# Reshaping a nanobody against a bacterial carrier domain

The starting design is a 121-residue nanobody with no reliable predicted placement on its target, a bacterial carrier domain-containing protein (possibly just one domain of it). All the structures and binding effects here come from prediction, not from laboratory measurement.

Target: MTLDRNNLLNYFQKHMGLDTHEIDDETRLFSSGLLDSFSMVDLIFFIEENAKFRVKPTEVNLDNLDSIQRILNFTQARGE

Starting nanobody: QVQLVESGGGLVQAGGSLRLSCAASGFIPLNSIMWWYRQAPGKEREWVAAIIVYNGRTWYADSVKGRFTISRDNAKNTVYLQMNSLKPEDTAVYYCNVALVPDIGTLEEYWGQGTQVTVSA

A model of the two together, with the target as the first chain:
């Protein structure tokens, strides 16, 4: 099952309590302080569970994870 | 620094059960994922099961769903893998892993030395 924008928005709303009406695909999630290291661990787990691949330590970075668009780009590249 | 020691491996006949333990000697932060991996001879290491420390959410590889159960002791620092209905293809060295996020955008991993599980036909 591939991860898409709607799955990711539902995840952030339900599991992290983000007000998805106040964020867009380029909003910085971690570097802005909106989400913390607990959220990053949970996000890694969510990606692995739903996209069916292991996230490598070198892939855990802001370039891959710091916005909805970056997460989607990252998971799409690995899912192909 | 975290040190991990696996135990509970051994020789068992197909259909049998084993319970692996992974004892951690250092502090395990709540922002950690604890994993079981395995590696059969001549094969790449593969992921088996995981548990998030702070909330207890679990994940299982398709090949072990319904047969293996990961759990964590409330007394802390020990993770278990209950392996039921074992098959010869489950034969491997089983490793415990801790992945933690010490700072935003950084992941550290720690590995145990492994415990051998051998399932005979």
């Amino acid at each position: 099952m591939t991860l898409d924008r709607n799955n990711l928005l539902n995840y952030f709303q339900k599991h992290m309590g983000l007000d998805t009406h106040e964020i867009d695909d380029e909003t910085r999630l971690f570097s802005s302080g909106l989400l913390d290291s607990f959220s990053m661990v949970d996000l890694i787990f969510f990606i692995e569970e739903n996209a069916k691949f292991r996230v490598k330590p070198t892939e855990v970075n802001l370039d891959n994870l710091d916005s909805i668009q970056r997460i989607l780009n990252f998971t799409q590249a690995r899912g192909e | 620094q975290v040190q991990l020691v696996e135990s509970g491996g051994g020789l068992v006949q197909a259909g049998g059960s084993l319970r692996l333990s992974c004892a951690a000697s250092g502090f395990i932060p709540l922002n950690s994922i604890m994993w079981w991996y395995r590696q059969a001879p001549g094969k790449e290491r593969e992921w088996v099961a995981a548990i998030i420390v702070y909330n207890g959410r679990t994940w299982y590889a398709d090949s072990v769903k319904g047969r293996f159960t990961i759990s964590r002791d409330n007394a802390k620092n020990t993770v278990y893998l209950q392996m039921n209905s074992l098959k010869p293809e489950d034969t491997a060295v089983y490793y415990c892993n801790v992945a933690l996020v010490p700072d935003i955008g950084t992941l550290e991993e720690y590995w145990g030395q492994g415990t051998q599980v051998t399932v005979s036909a």

Numbering is sequential along each chain rather than following an antibody scheme. Each variant is compared with its parent, the best design so far. Substituted residues always belong to the binder, and the residues they touch belong to the target.

## N31L, S32N and E109R

Q: Asn31 and Ser32 in CDR1 and Glu109 in CDR3 have no established partners. What would you expect from N31L, S32N and E109R?

A: Weaker predicted binding. The variant also lacks a settled position, so contacts offer no explanation.

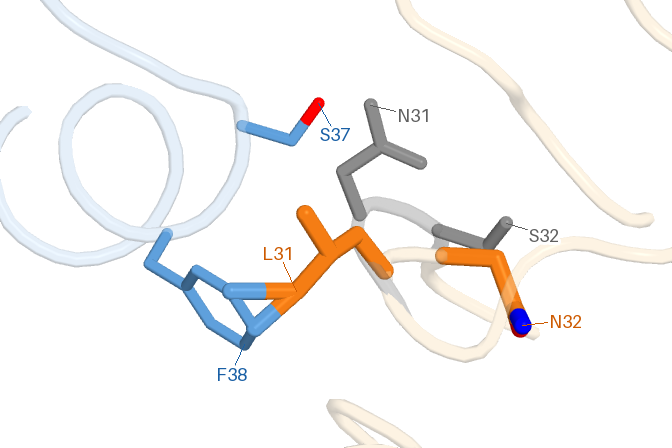
N31L and S32N near target Ser37 and Phe38, with old side chains gray, new ones orange and target residues blue. Dashes in these pictures mark polar contacts in a single prediction; the text follows the consensus of the predictions, so the two can differ.

## Y54F

Q: Y54F removes the hydroxyl from CDR2's Tyr54, whose contacts are unknown. Is this a worse binder than the parent?

A: Yes, in the prediction. Placement remains uncertain, leaving the reason open.

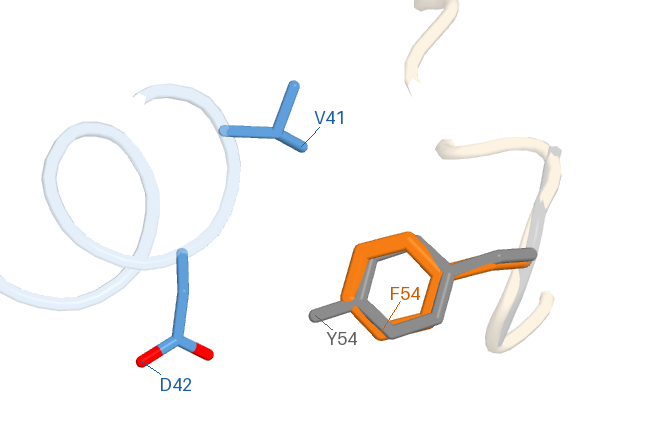
Y54F near target Val41 and Asp42.

## L30M, R57Q and L107S

Q: Leu30 (CDR1), Arg57 (CDR2) and Leu107 (CDR3) have no defined contacts. Are L30M, R57Q and L107S a gain or a loss?

A: A predicted loss. A charge and a branched hydrophobic side chain or two disappear, but no dependable structure shows whether that matters.

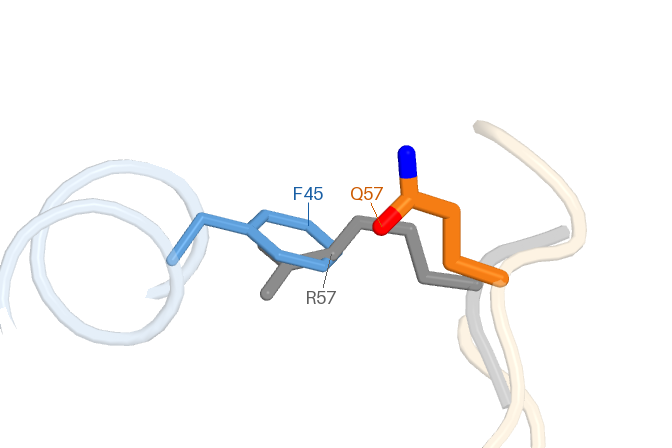
R57Q near target Phe45.

## I52R, Y54V and T58F

Q: CDR2's Ile52, Tyr54 and Thr58 have no assigned partners. True or false: I52R, Y54V and T58F weaken binding.

A: True, as modelled. The nanobody still finds no convincing position.

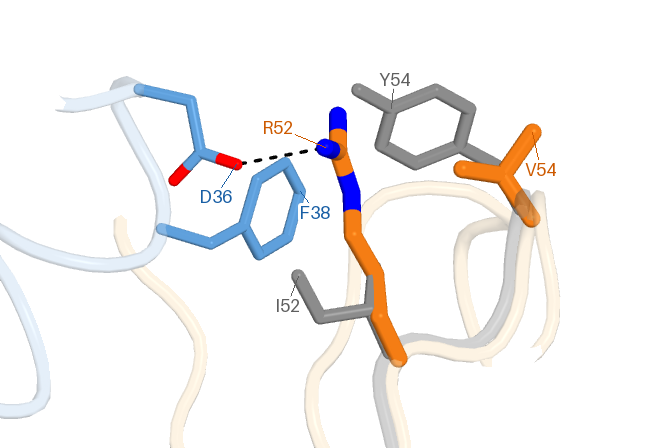
I52R and Y54V near target Asp36 and Phe38.

## N31Q, W59K and I104P

Q: Asn31, Trp59 (CDR2) and Ile104 (CDR3) lack known contacts. Would a variant with N31Q, W59K and I104P outcompete the parent?

A: Plausibly yes: predicted binding improves, and it becomes the parent. A defined interface appears, with Gln31 against Ser37 and Phe38, Lys59 against Phe45, and Pro104 against Phe30, Asp36 and Ser37. Proline may stiffen CDR3 and lysine may suit the acidic surface, but their contributions cannot be separated.

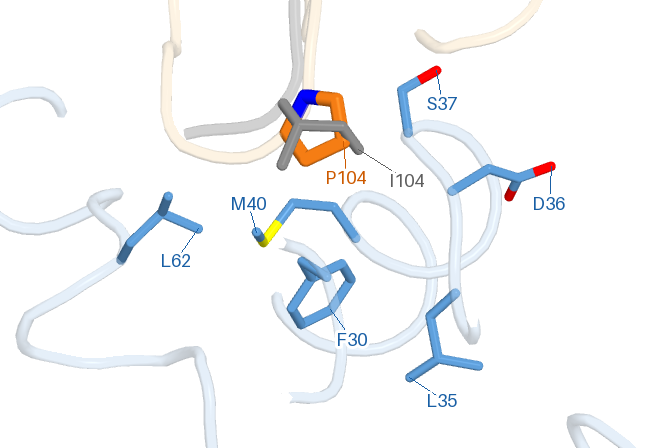
I104P near target Phe30, Asp36 and Ser37.

## W35Q

Q: Trp35 in CDR1 rests against Glu48. What would you expect from W35Q?

A: Stronger predicted binding, so this is the new parent. Gln35 hydrogen-bonds to the target's Arg54, which also meets the binder's framework Trp47. A smaller, polar side chain probably accommodates that arginine better, even though binder Lys59 now brings a like charge close to it.

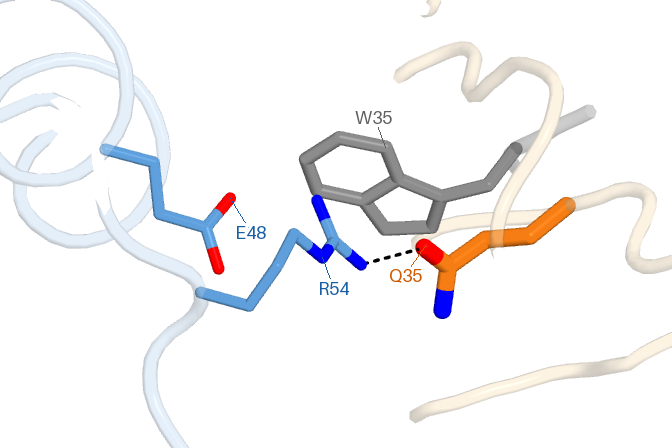
W35Q near target Glu48 and Arg54.

## Q31N, K59W and V101I

Q: Gln31 touches Ser37 and Phe38. Lys59 lies against Phe45 and Glu49 and forms a salt bridge with Glu48. CDR3's Val101 meets Ser37, Met40 and Val41. Do Q31N, K59W and V101I make a worse binder?

A: Yes, predicted binding is far weaker. Asn31 hydrogen-bonds to Ser37, but Trp59 cannot keep the salt bridge, and Ile101 loses Ser37. Binder Tyr54 also lets go of Asp42. New salt bridges elsewhere apparently do not compensate.

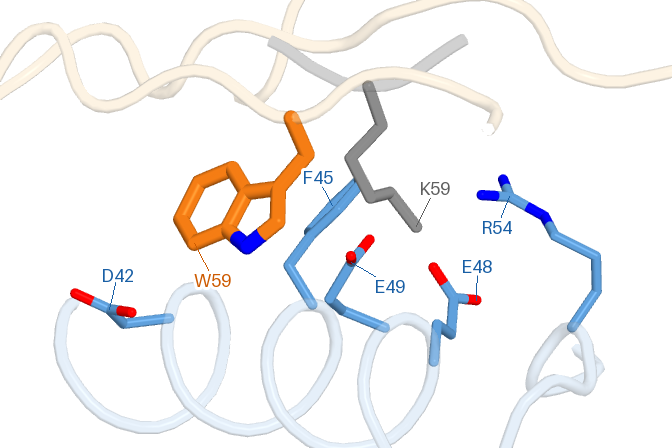
K59W near target Phe45, Glu48 and Glu49.

## Q35W, K59W and V101I

Q: Gln35 bonds to Arg54, Lys59 pairs with Glu48, and Val101 touches Ser37, Met40 and Val41. Are Q35W, K59W and V101I a gain or a loss?

A: A large predicted loss, and the placement becomes unreliable. Trading polar links for bulky rings is a plausible cause.

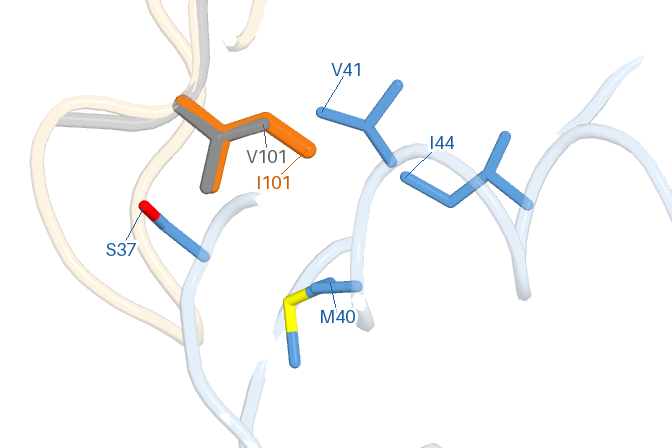
V101I near target Ser37, Met40 and Val41.

## S32D

Q: Ser32 only grazes Val41. True or false: S32D weakens binding.

A: True, and the predicted drop is large. Asp32 still just brushes Val41, but binder Tyr54 loses Asp42, which pairs with binder Arg57 instead. Added negative charge may sit badly near this acidic target, though the local contact does not explain the size of the drop.

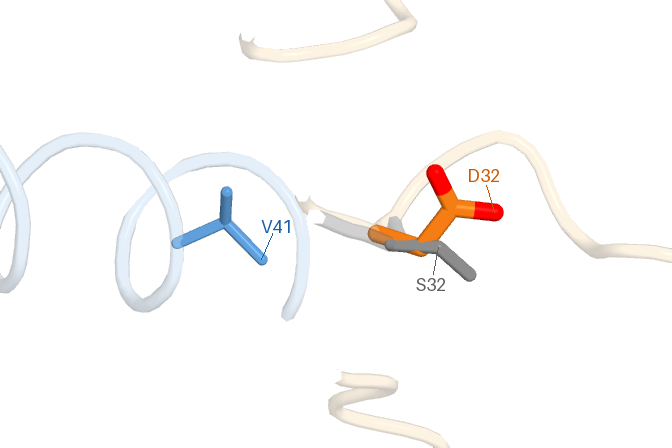
S32D near target Val41.

## Q31N, K59W and P104I

Q: Gln31 meets Ser37 and Phe38, Lys59 pairs with Glu48, and Pro104 touches Phe30, Asp36 and Ser37. Would Q31N, K59W and P104I let the variant outcompete its parent?

A: No, it is predicted to lose by a wide margin. These reversions undo the set that first defined the interface, and Gln35 does not hold the nanobody in place without it.

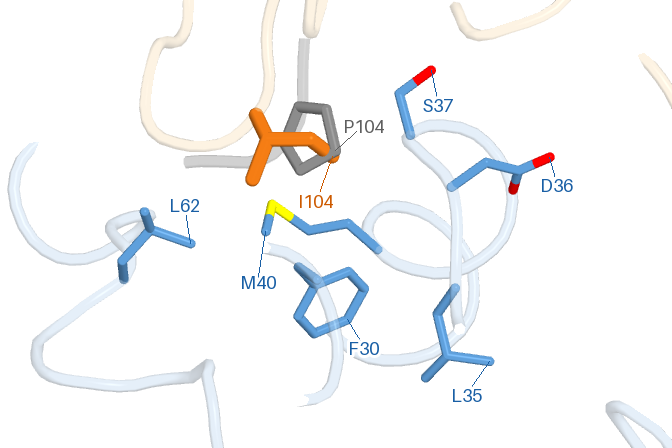
P104I near target Phe30, Asp36 and Ser37.

## V101Y, D103M and L107F

Q: In CDR3, Val101 contacts Ser37, Met40 and Val41, Asp103 skims Ser37, and Leu107 lies on Pro57 and Val60. What would you expect from V101Y, D103M and L107F?

A: Weaker predicted binding. Tyr101 reaches Ile44, Pro57 and Val60 instead, Phe107 meets Pro57 and Thr58, and Met103 finds no lasting partner. Binder Pro104 loses Asp36 and Ser37, suggesting that the added bulk displaces the loop.

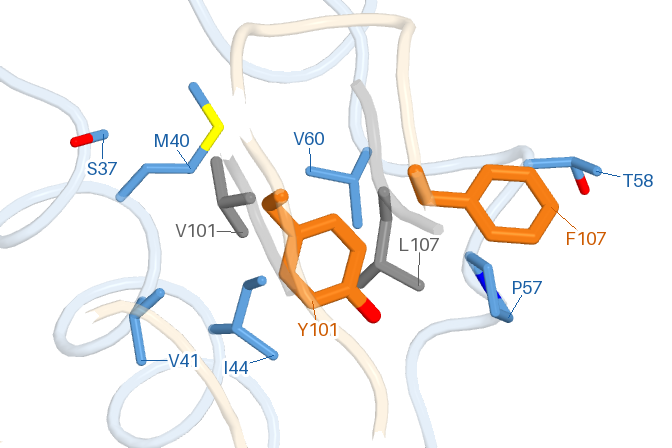
V101Y and L107F near target Ile44, Pro57 and Val60.

## I52Y, Y54A and R57N

Q: Ile52 touches Val41, Asp42 and Phe45. Tyr54 rests on Phe38 and hydrogen-bonds to Asp42, while Arg57 meets Phe45 and pairs with Glu49. Do I52Y, Y54A and R57N make a worse binder?

A: Yes, far worse in the model, with no trustworthy placement. Crowding at 52, a missing ring at 54 and the lost charge at 57 could all contribute.

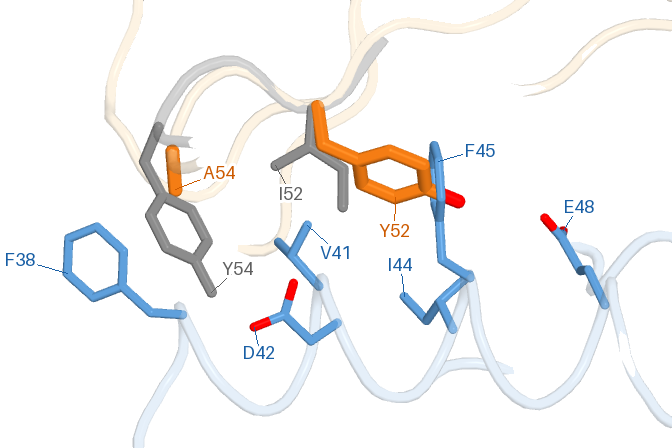
I52Y and Y54A, overlaid on the parent's pose, near target Phe38, Val41 and Phe45.

## I52D, Y54G and L107D

Q: Ile52 and Tyr54 cover Phe38, Val41, Asp42 and Phe45 between them, and Leu107 covers Pro57 and Val60. Are I52D, Y54G and L107D a gain or a loss?

A: A large predicted loss, leaving no clear binding position. Aspartates probably suit these largely hydrophobic patches poorly, and glycine offers no side chain to pack.

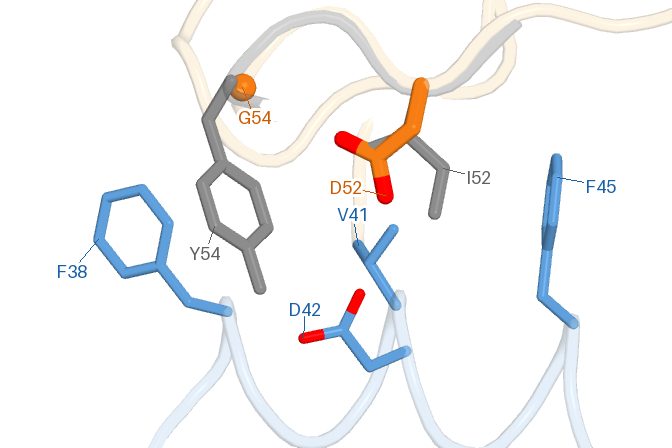
I52D and Y54G, overlaid on the parent's pose, near target Phe38, Asp42 and Phe45.

## Q35W, K59W and T106G

Q: Gln35 bonds to Arg54, Lys59 pairs with Glu48, and CDR3's Thr106 brushes Val60. True or false: Q35W, K59W and T106G weaken binding.

A: True: predicted binding falls sharply, and the placement turns uncertain. Every return to Trp59 fares badly, which hints that lysine matters, although that substitution is never tested alone.

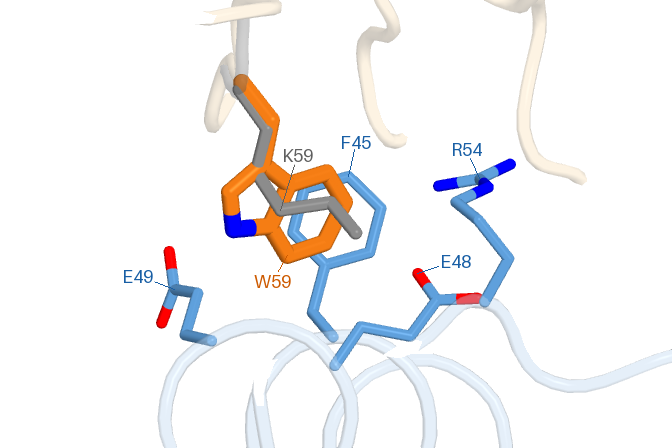
K59W, overlaid on the parent's pose, near target Phe45, Glu48 and Arg54.

## Y54F, R57K and T58I

Q: Tyr54 contacts Phe38 and bonds to Asp42, Arg57 meets Phe45 and pairs with Glu49, and Thr58 grazes Phe45 and Glu49. Would a variant with Y54F, R57K and T58I outcompete the parent?

A: Plausibly yes: it is predicted to bind better and becomes the parent. Phe54 lies against Phe38 and Val41, Lys57 keeps Phe45 and forms a salt bridge with Asp42, and Ile58 stays peripheral. Lysine may take over the lost hydroxyl's job at Asp42. Y54F alone hurt the starting design, so its value seems to depend on context.

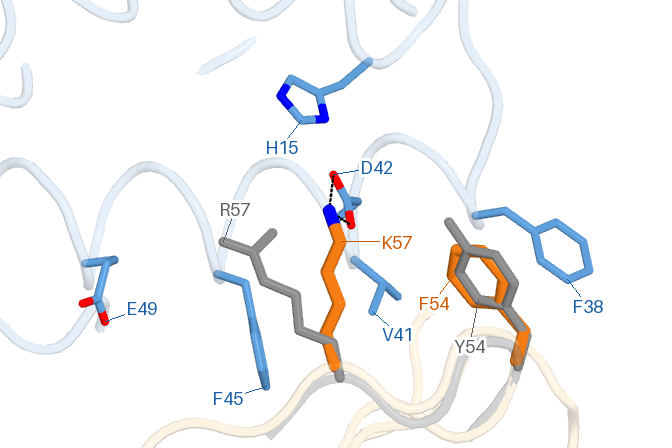
Y54F and R57K near target Phe38, Val41, Asp42 and Phe45.

## I28T, A99L and L107A

Q: Ile28 (CDR1) and Ala99 (CDR3) make no lasting contact, while Leu107 touches Pro57 and Val60. What would you expect from I28T, A99L and L107A?

A: Stronger predicted binding, and all three are kept. Leu99 reaches Pro57, Ala107 retains both partners, and Thr28 still has no steady contact. Shifting bulk from 107 to 99 may improve the fit, despite binder Tyr37 losing its hydrogen bond to the target's Arg54.

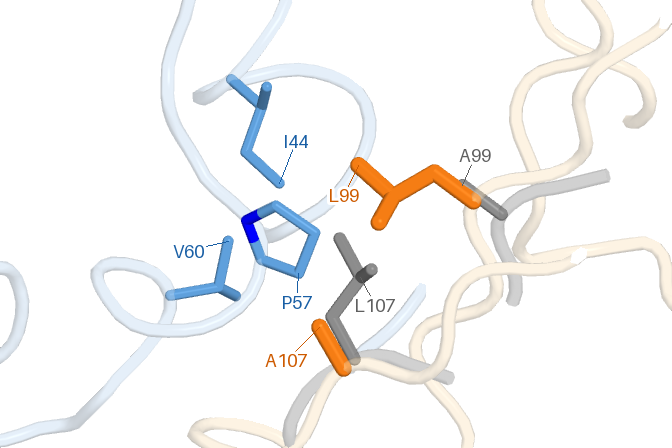
A99L and L107A near target Ile44, Pro57 and Val60.

## What this target wants

That last variant is the best overall, with a confidently modelled interface and far better predicted binding than the start.

Final nanobody: QVQLVESGGGLVQAGGSLRLSCAASGFTPLQSIMQWYRQAPGKEREWVAAIIVFNGKIKYADSVKGRFTISRDNAKNTVYLQMNSLKPEDTAVYYCNVLLVPDPGTAEEYWGQGTQVTVSA

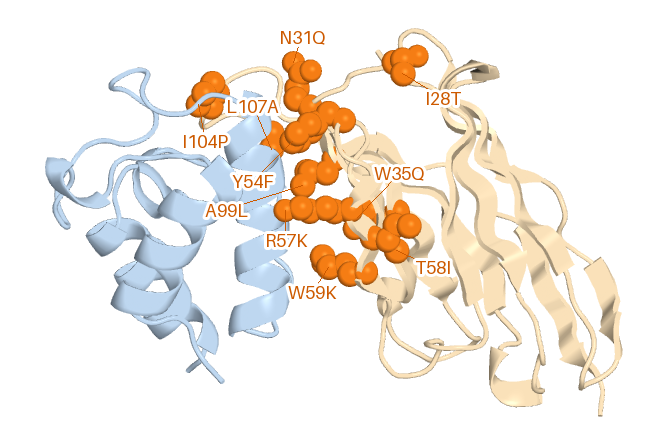
The final complex, with the target pale blue, the binder pale orange and side chains that differ from the start as orange spheres.

The predictions favor hydrophobic cover for the target's helical Phe38, Val41 and Phe45, supplied by binder Leu30, Ile33, Ala50, Ile52 and Phe54, with Gln31 alongside. In CDR3, they favor compact nonpolar side chains: Val101 at target Met40 and Val41, Pro104 at target Phe30, and Leu99 with Ala107 around target Pro57.

They also favor polar partners for the target's charges: binder Asn55 and Lys57 for Asp42, Lys59 for Glu48, and Gln35 for Arg54.

The clearest things to avoid, each isolated by a single substitution, are tryptophan at binder position 35 and aspartate at 32. Grouped substitutions also argue, less directly, against tryptophan at 59, larger residues at 101, and replacing Ile52 with a charged or bulky side chain.